Designing a minibinder against a Cupin 2 conserved barrel domain-containing protein

Target sequence: MKKYSLQKMTRGWFIGDFSPACLKTKAAEAGVKLYKKGDYEEAHFHKVATEVTAIISGKAKVNGRRYGAGDILVIEPGECADFLALEDVRTVVIKIPGAPNDKFIKEGPGNAEHCNPHGGKRKPLPRRRL

Starting binder: MEEELKFLLKKFYESKNDRESHKKIAKEFMKKFGKSENELKYFVNNVGDGSSSDDYFYYYEKGKEYYVVLSKSGKKKIKELFQ

Folding the sequences together gives this model.
Amino acid sequence: MKKYSLQKMTRGWFIGDFSPACLKTKAAEAGVKLYKKGDYEEAHFHKVATEVTAIISGKAKVNGRRYGAGDILVIEPGECADFLALEDVRTVVIKIPGAPNDKFIKEGPGNAEHCNPHGGKRKPLPRRRL
Amino acid sequence: MEEELKFLLKKFYESKNDRESHKKIAKEFMKKFGKSENELKYFVNNVGDGSSSDDYFYYYEKGKEYYVVLSKSGKKKIKELFQ
């Protein structure tokens, strides 16, 4: 059994095809993300990976909807998501498969409308229970 | 690493552009630091301000070309380092 420290990982990422990593693999990426209240990740999408984000503690707003501890979000490839921490938040994030340059914007930084999964001209999808 | 970050931010500072060709950056980065293109890609997608919430760069794809795009936080960091 080998011990590692999360604080020595690059921004909480501890499994993937990068260094440092506890397990070097192309199959997946895994991380623990720590947010302070008010932290905001601008809308972006992944071209290849499915992202699974479990909220362990705190409350967040994602694409205009509120989520809290125990909620698990599955974000499909091509689906845009932002992230606003409404309080201090801890998440576990898994991305399958691993991909080195998979975080994209559609129209440039700071333009969340251009990264909306429903698009400006498309009707909203039916509401899903989360 | 701080040297790799200063290298990337300096490219944007000198060019005055908010996006740069990935291919051009990759050639210079690999030569200067002896690192792989994949190491650059992961670095670009993972370097940010303090917490896990503020990335300095994103990728943008137009046709067959990839661009490294400077974020709002990246612009702020340039002011701190070069102004």
């Amino acid at each position: 059994m080998k011990k590692y420290s999360l604080q020595k990982m690059t921004r909480g990422w501890f499994i993937g095809d990068f260094s440092p990593a506890c397990l070097k693999t192309k199959a997946a990426e895994a991380g623990v993300k720590l947010y302070k209240k008010g932290d905001y990740e601008e809308a972006h999408f992944h071209k290849v990976a499915t992202e699974v984000t479990a909220i362990i503690s705190g409350k967040a707003k994602v694409n205009g909807r509120r989520y809290g501890a125990g909620d698990i979000l599955v974000i499909e490839p091509g689906e845009c998501a932002d992230f606003l921490a409404l309080e201090d938040v801890r998440t576990v994030v898994i991305k399958i498969p691993g991909a080195p340059n998979d975080k994209f914007i559609k129209e440039g930084p700071g333009n969340a409308e251009h990264c909306n999964p429903h698009g400006g001209k498309r009707k909203p999808l039916p509401r899903r229970r989360l | 690493m701080e040297e790799e970050l200063k290298f990337l931010l300096k490219k944007f500072y000198e060019s005055k552009n908010d996006r740069e060709s990935h291919k051009k950056i990759a050639k210079e980065f690999m030569k200067k630091f002896g690192k792989s293109e994949n190491e650059l890609k992961y670095f670009v997608n993972n370097v940010g301000d303090g917490s896990s919430s503020d990335d300095y760069f994103y990728y943008y794809e137009k046709g067959k070309e990839y661009y490294v795009v400077l974020s709002k936080s990246g612009k702020k960091k340039i002011k701190e380092l070069f102004q």

All structures and binding effects described here are computed, not measured.

Design 1. Q: Could p.Asn46Met, in the binder's third helix, weaken the interaction with the target? A: Unlikely; it is predicted to strengthen it. The starting binder has no reliable docked position. With Met46 it finds one, packing against target Thr10, Trp13 and Phe18 while its backbone hydrogen-bonds to Arg11. A flexible, nonpolar side chain probably suits this aromatic patch better than an amide. This becomes the reference, the best design so far and the base for further edits.

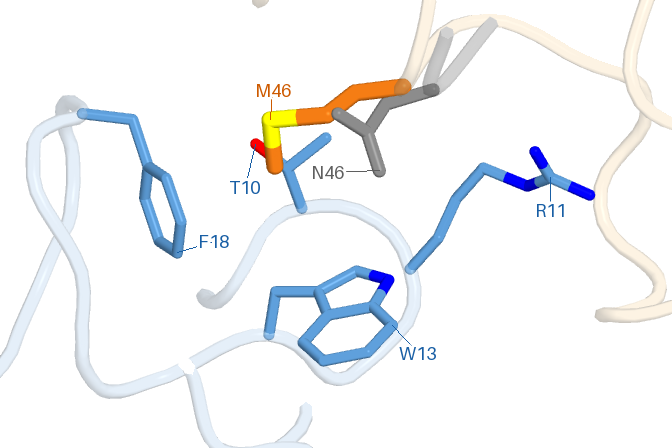
Close-up of p.Asn46Met, old side chain gray and new one orange, with target Thr10, Arg11, Trp13 and Phe18 in blue. Each close-up shows one of several predicted models, with close polar atoms joined by dashes; the discussion ignores those that don't recur across predictions.

Design 2. Q: Is the loop variant p.Asp55Ser worth synthesizing for tighter binding? A: Probably not; predicted binding looks unchanged. Asp55 forms salt bridges with target Arg11 and Lys103 but lies near the like-charged Glu41. Serine gives up the bridges and hydrogen-bonds to Glu41. Elsewhere, binder Asp49 gains salt bridges and two backbone bonds to target Arg11 disappear. Gains and losses may cancel, and the reference stays.

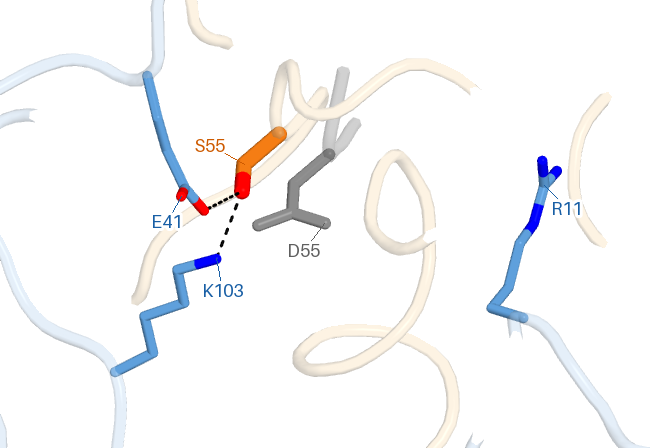
p.Asp55Ser with target Arg11, Glu41 and Lys103.

Design 3. Q: Does p.Lys41Leu, in the third helix, strengthen binding? A: No, predicted binding gets much weaker. Lys41 rests against target Pro100 and Asn101, whereas the leucine variant cannot be placed with confidence. Lysine's reach or polar tip may matter here. The edit is dropped.

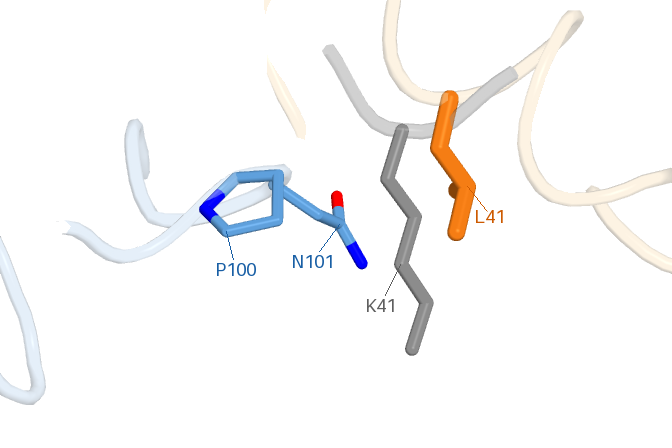
p.Lys41Leu with target Pro100 and Asn101.

Design 4. Q: Does p.Tyr58Leu, in the second strand, compromise recognition of the target? A: No, modelled recognition is about the same. Tyr58 touches target His44, Lys103 and Ile105, and leucine keeps the last two. A smaller hydrophobic group seems adequate but brings no gain, so tyrosine stays.

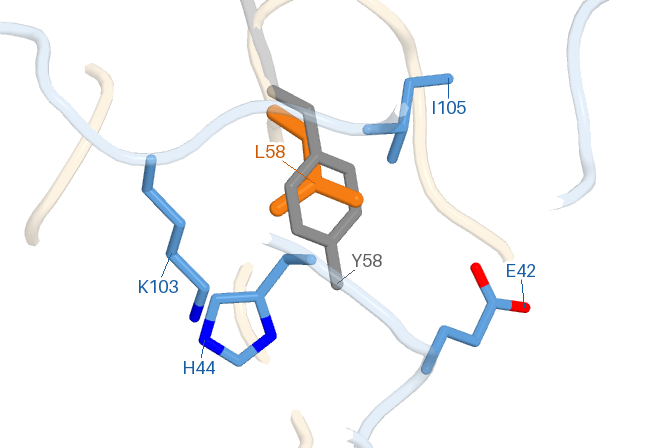
p.Tyr58Leu with target Glu42, His44, Lys103 and Ile105.

Design 5. Q: Could p.Lys72Leu, in the fourth helix, weaken the interaction? A: Unlikely; it is expected to stay similar. Lys72 only grazes target Glu42. Leucine sits more fully against it, and binder Asn45 gains a backbone hydrogen bond to target Lys103. These additions bring no clear benefit, and the edit is not kept.

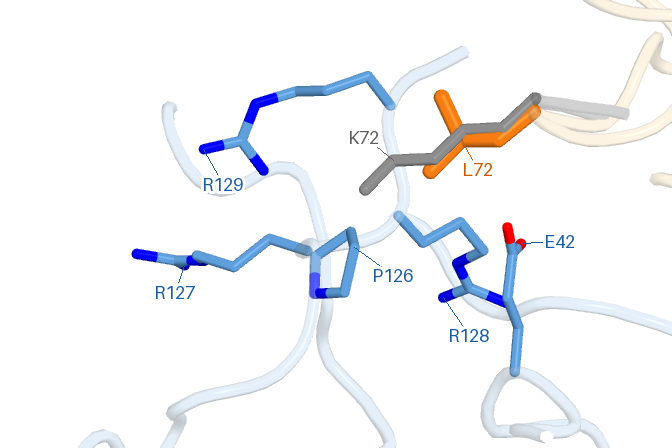
p.Lys72Leu with target Glu42 and Pro126 to Arg129.

Design 6. Q: Is p.Arg19Asn, in the first strand, worth synthesizing? A: No, it is predicted to bind worse. Arg19 forms a salt bridge with target Glu107, and with asparagine the binder's placement becomes uncertain. Losing that long, charged side chain is a plausible cause. Arginine stays.

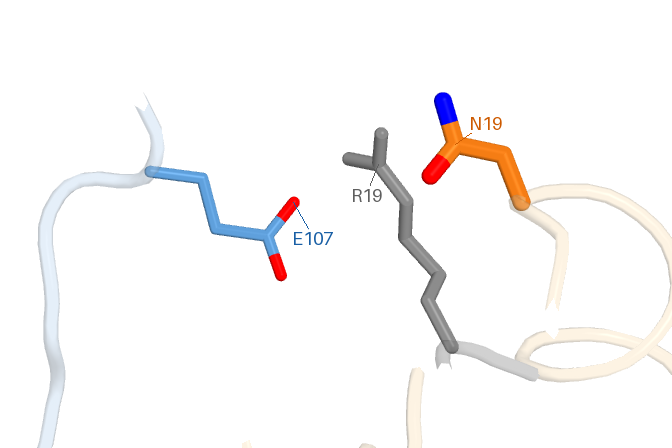
p.Arg19Asn, overlaid on the reference's pose, with target Glu107.

Design 7. Q: Does p.Tyr59Lys, in the second strand, strengthen binding? A: No, computed binding falls sharply. Tyr59 lies against target Asn101 and Phe104, and its backbone pairs with that of Lys103 and Ile105. The lysine variant has no dependable binding position. The ring probably steadies this strand pairing in a way that a flexible, charged chain cannot. The reference is unchanged.

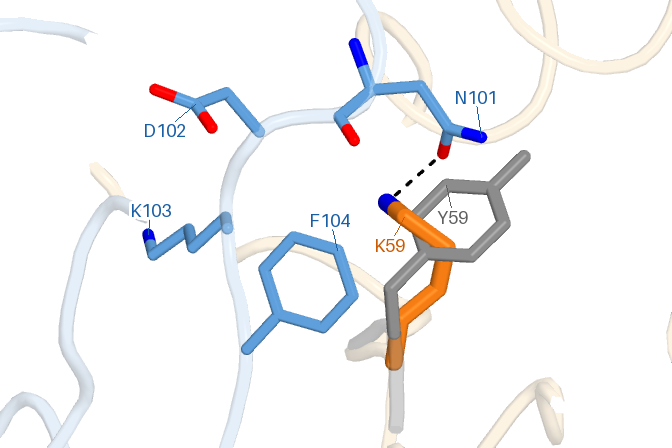
p.Tyr59Lys with target Asn101, Asp102, Lys103 and Phe104.

Design 8. Q: Does the loop edit p.Asp54Val compromise recognition? A: No, predicted recognition improves. Asp54 only brushes target Arg11 and Tyr40. Valine packs against target Asp39, and binder Tyr58 gains a hydrogen bond to target Glu41. Removing a negative charge near these acidic residues may help, as may the added packing. This is the new reference.

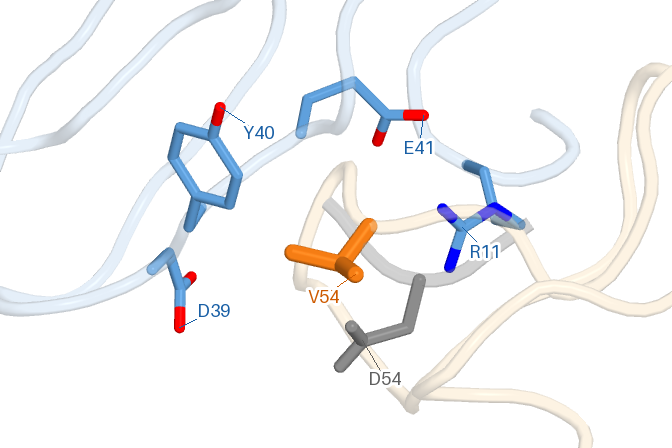
p.Asp54Val with target Arg11, Asp39, Tyr40 and Glu41.

Design 9. Q: Could p.Ser52Ile, in the same loop, weaken the interaction? A: Yes, the prediction is that it does. Ser52 hydrogen-bonds to target Asp39 and, through its backbone, to Arg11. Isoleucine replaces both bonds with packing on Arg11, Lys33 and Leu34. That apparently fails to repay the lost polar contacts, so serine stays.

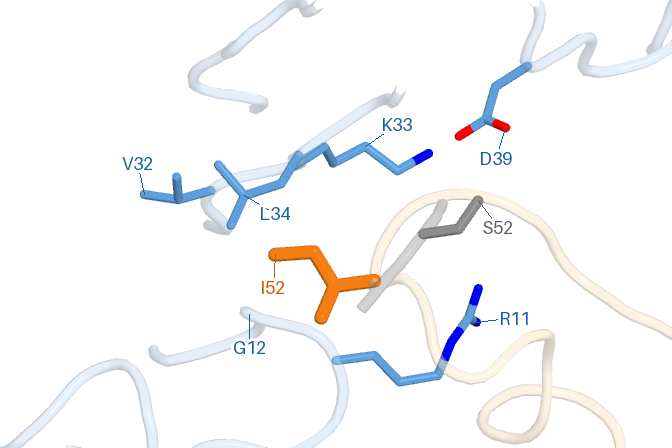
p.Ser52Ile with target Arg11, Lys33, Leu34 and Asp39.

Design 10. Q: Is p.Tyr58Phe, in the second strand, worth synthesizing? A: Yes, it is expected to bind more tightly. Phenylalanine loses the hydrogen bond to target Glu41 but still contacts Glu42, His44, Lys103 and Ile105. Binder Val54 also reaches target Tyr35. Together with the neutral leucine result, this suggests that the hydroxyl is dispensable and a plain ring fits best. The edit joins the reference.

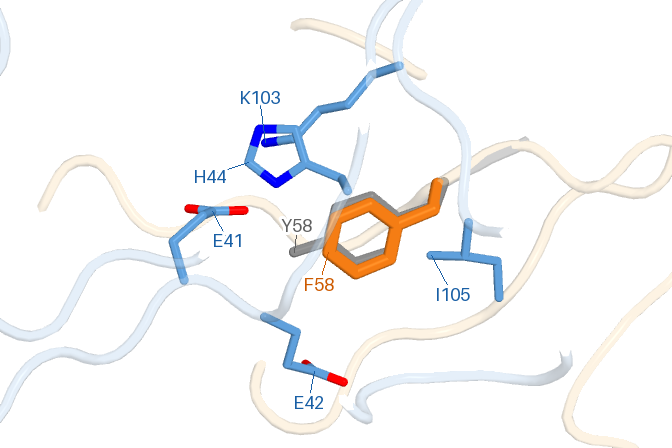
p.Tyr58Phe with target Glu41, Glu42, His44, Lys103 and Ile105.

Design 11. Q: Does the loop edit p.Asp55Ser strengthen binding with Val54 and Phe58 in place? A: Yes, it is predicted to. Serine again gives up the salt bridges to target Arg11 and Lys103 and removes the like charge beside Glu41. This time it hydrogen-bonds to both Glu41 and Lys103, keeping an existing backbone bond to Glu41. Contacts with target Arg11 rearrange, and binder Glu2 now supplies a salt bridge to it. Since this edit was neutral in design 2, its value seems to depend on the neighbouring residues. It enters the reference.

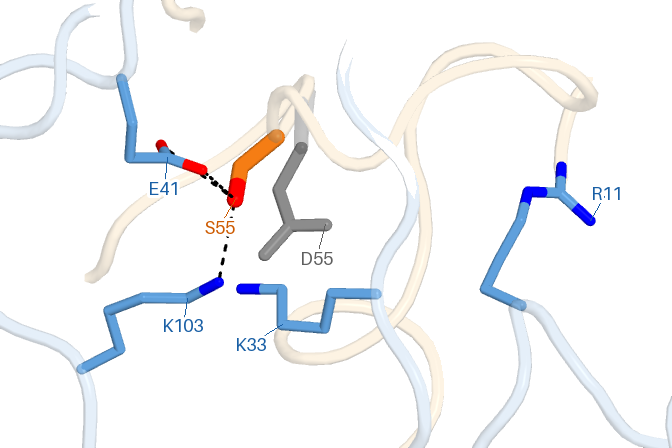
p.Asp55Ser with target Arg11, Lys33, Glu41 and Lys103.

Design 12. Q: Does p.Glu2Lys, in the binder's N-terminal loop, compromise recognition? A: Yes, modelled recognition suffers badly. The salt bridge from Glu2 to target Arg11 vanishes, and lysine finds no lasting partner. Binder Asn38 also loses its contact with target Pro100. Reversing the charge probably turns attraction to Arg11 into repulsion. Glutamate stays.

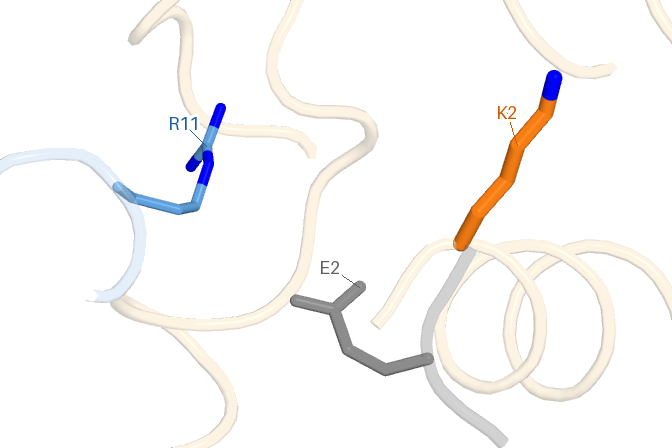
p.Glu2Lys with target Arg11.

Design 13. Q: Could p.Tyr66Met, in the third strand, weaken the interaction? A: Yes, predicted binding is weaker. Both side chains touch target Phe104, so the contacts alone do not explain the result. An aromatic ring may fit better or support the binder's own sheet. The edit is dropped.

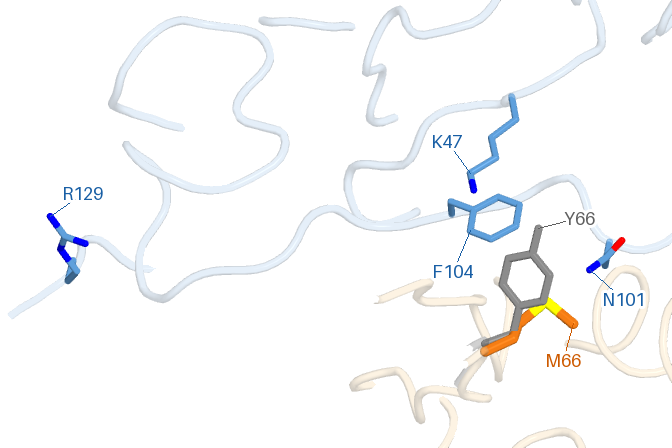
p.Tyr66Met with target Lys47, Asn101, Phe104 and Arg129.

Design 14. Q: Is the loop variant p.Ser71Lys worth synthesizing? A: No, it is expected to bind far worse. Ser71 makes only glancing contact with target Glu42. Although lysine could in principle pair with that acid, the variant no longer docks convincingly. The loop may lack room for a long side chain. Serine stays.

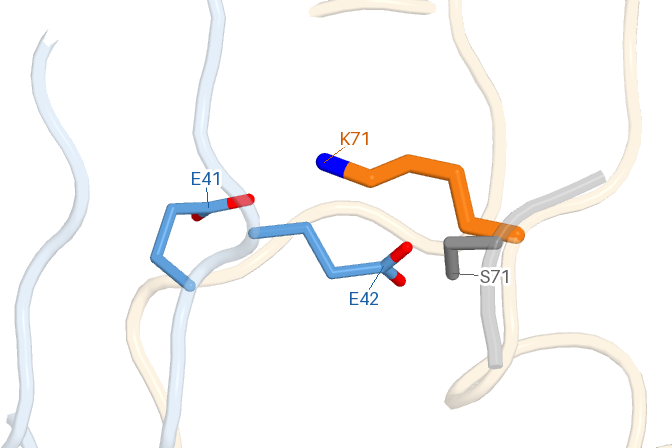
p.Ser71Lys, overlaid on the reference's pose, with target Glu41 and Glu42.

Design 15. Q: Does the loop edit p.Ser55Ile strengthen binding? A: No, computed binding gets much weaker. Isoleucine keeps the backbone bond to target Glu41 but trades serine's side-chain hydrogen bonds for packing on Glu41, His44 and Lys103. Binder Asn38, Lys41 and Tyr42 also lose contacts around target Ala99 and Pro100. This charged site seems to need a small polar residue, which both aspartate and serine are. The reference stands.

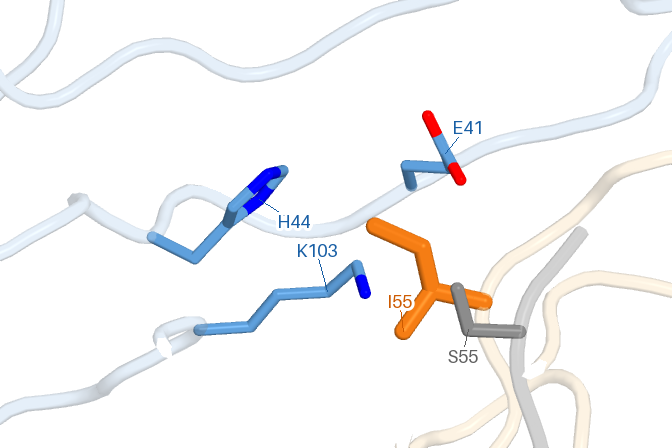
p.Ser55Ile with target Glu41, His44 and Lys103.

Design 16. Q: Does the loop edit p.Gly63Tyr compromise recognition? A: Yes, predicted recognition worsens. Neither residue makes sustained contact with the target, yet binder Glu2 loses its salt bridge to target Arg11 and binder Asn38 leaves target Pro100. The effect is probably indirect, perhaps because the turn needs glycine's flexibility. The edit is not kept.

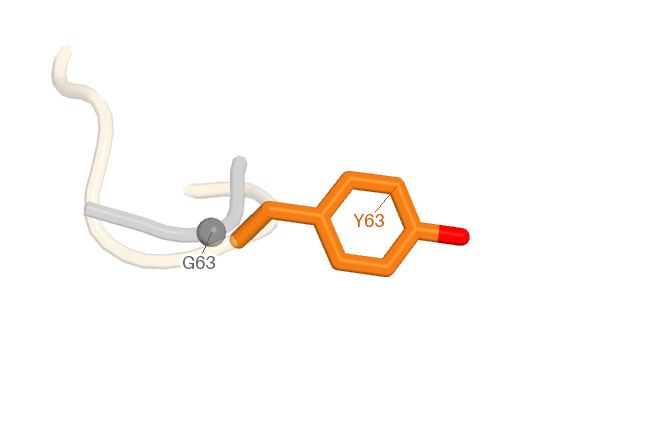
Close-up of p.Gly63Tyr, with no target residue near enough to be drawn.

The best overall is design 11, carrying p.Asn46Met, p.Asp54Val, p.Asp55Ser and p.Tyr58Phe. It has a confidently modelled interface and is predicted to bind far better than the starting binder.

Final binder: MEEELKFLLKKFYESKNDRESHKKIAKEFMKKFGKSENELKYFVNMVGDGSSSVSYFFYYEKGKEYYVVLSKSGKKKIKELFQ

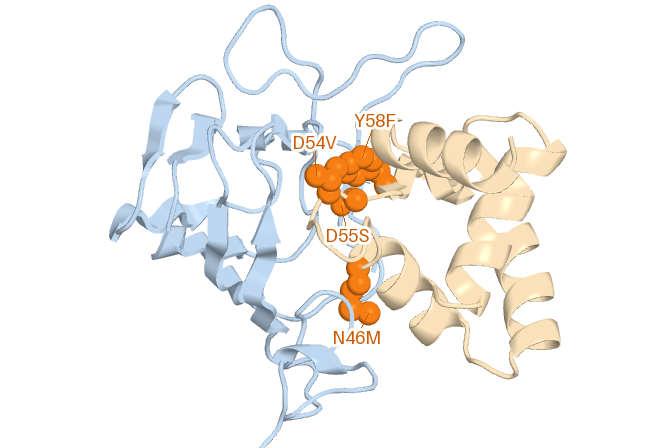
The final complex, with the target pale blue, the binder pale orange and side chains that differ from the start as orange spheres.

What does this target want? The predictions favor a nonpolar side chain, here methionine, at binder position 46 against target Trp13 and Phe18. They favor a binder strand paired with target Lys103 to Ile105, with phenylalanine at 58, tyrosine at 59 and a further tyrosine at 66 against target Phe104. In the binder loop facing target Asp39 and Glu41, they prefer valine at 54 between hydrogen-bonding serines at 52 and 55. They also support keeping binder Glu2 for target Arg11, binder Lys41 beside target Pro100, and binder Arg19.

The same predictions argue against isoleucine at binder positions 52 and 55, lysine at 2, 59 and 71, and a bulky ring in place of Gly63. Extra packing alone is not expected to help, especially where it costs hydrogen bonds.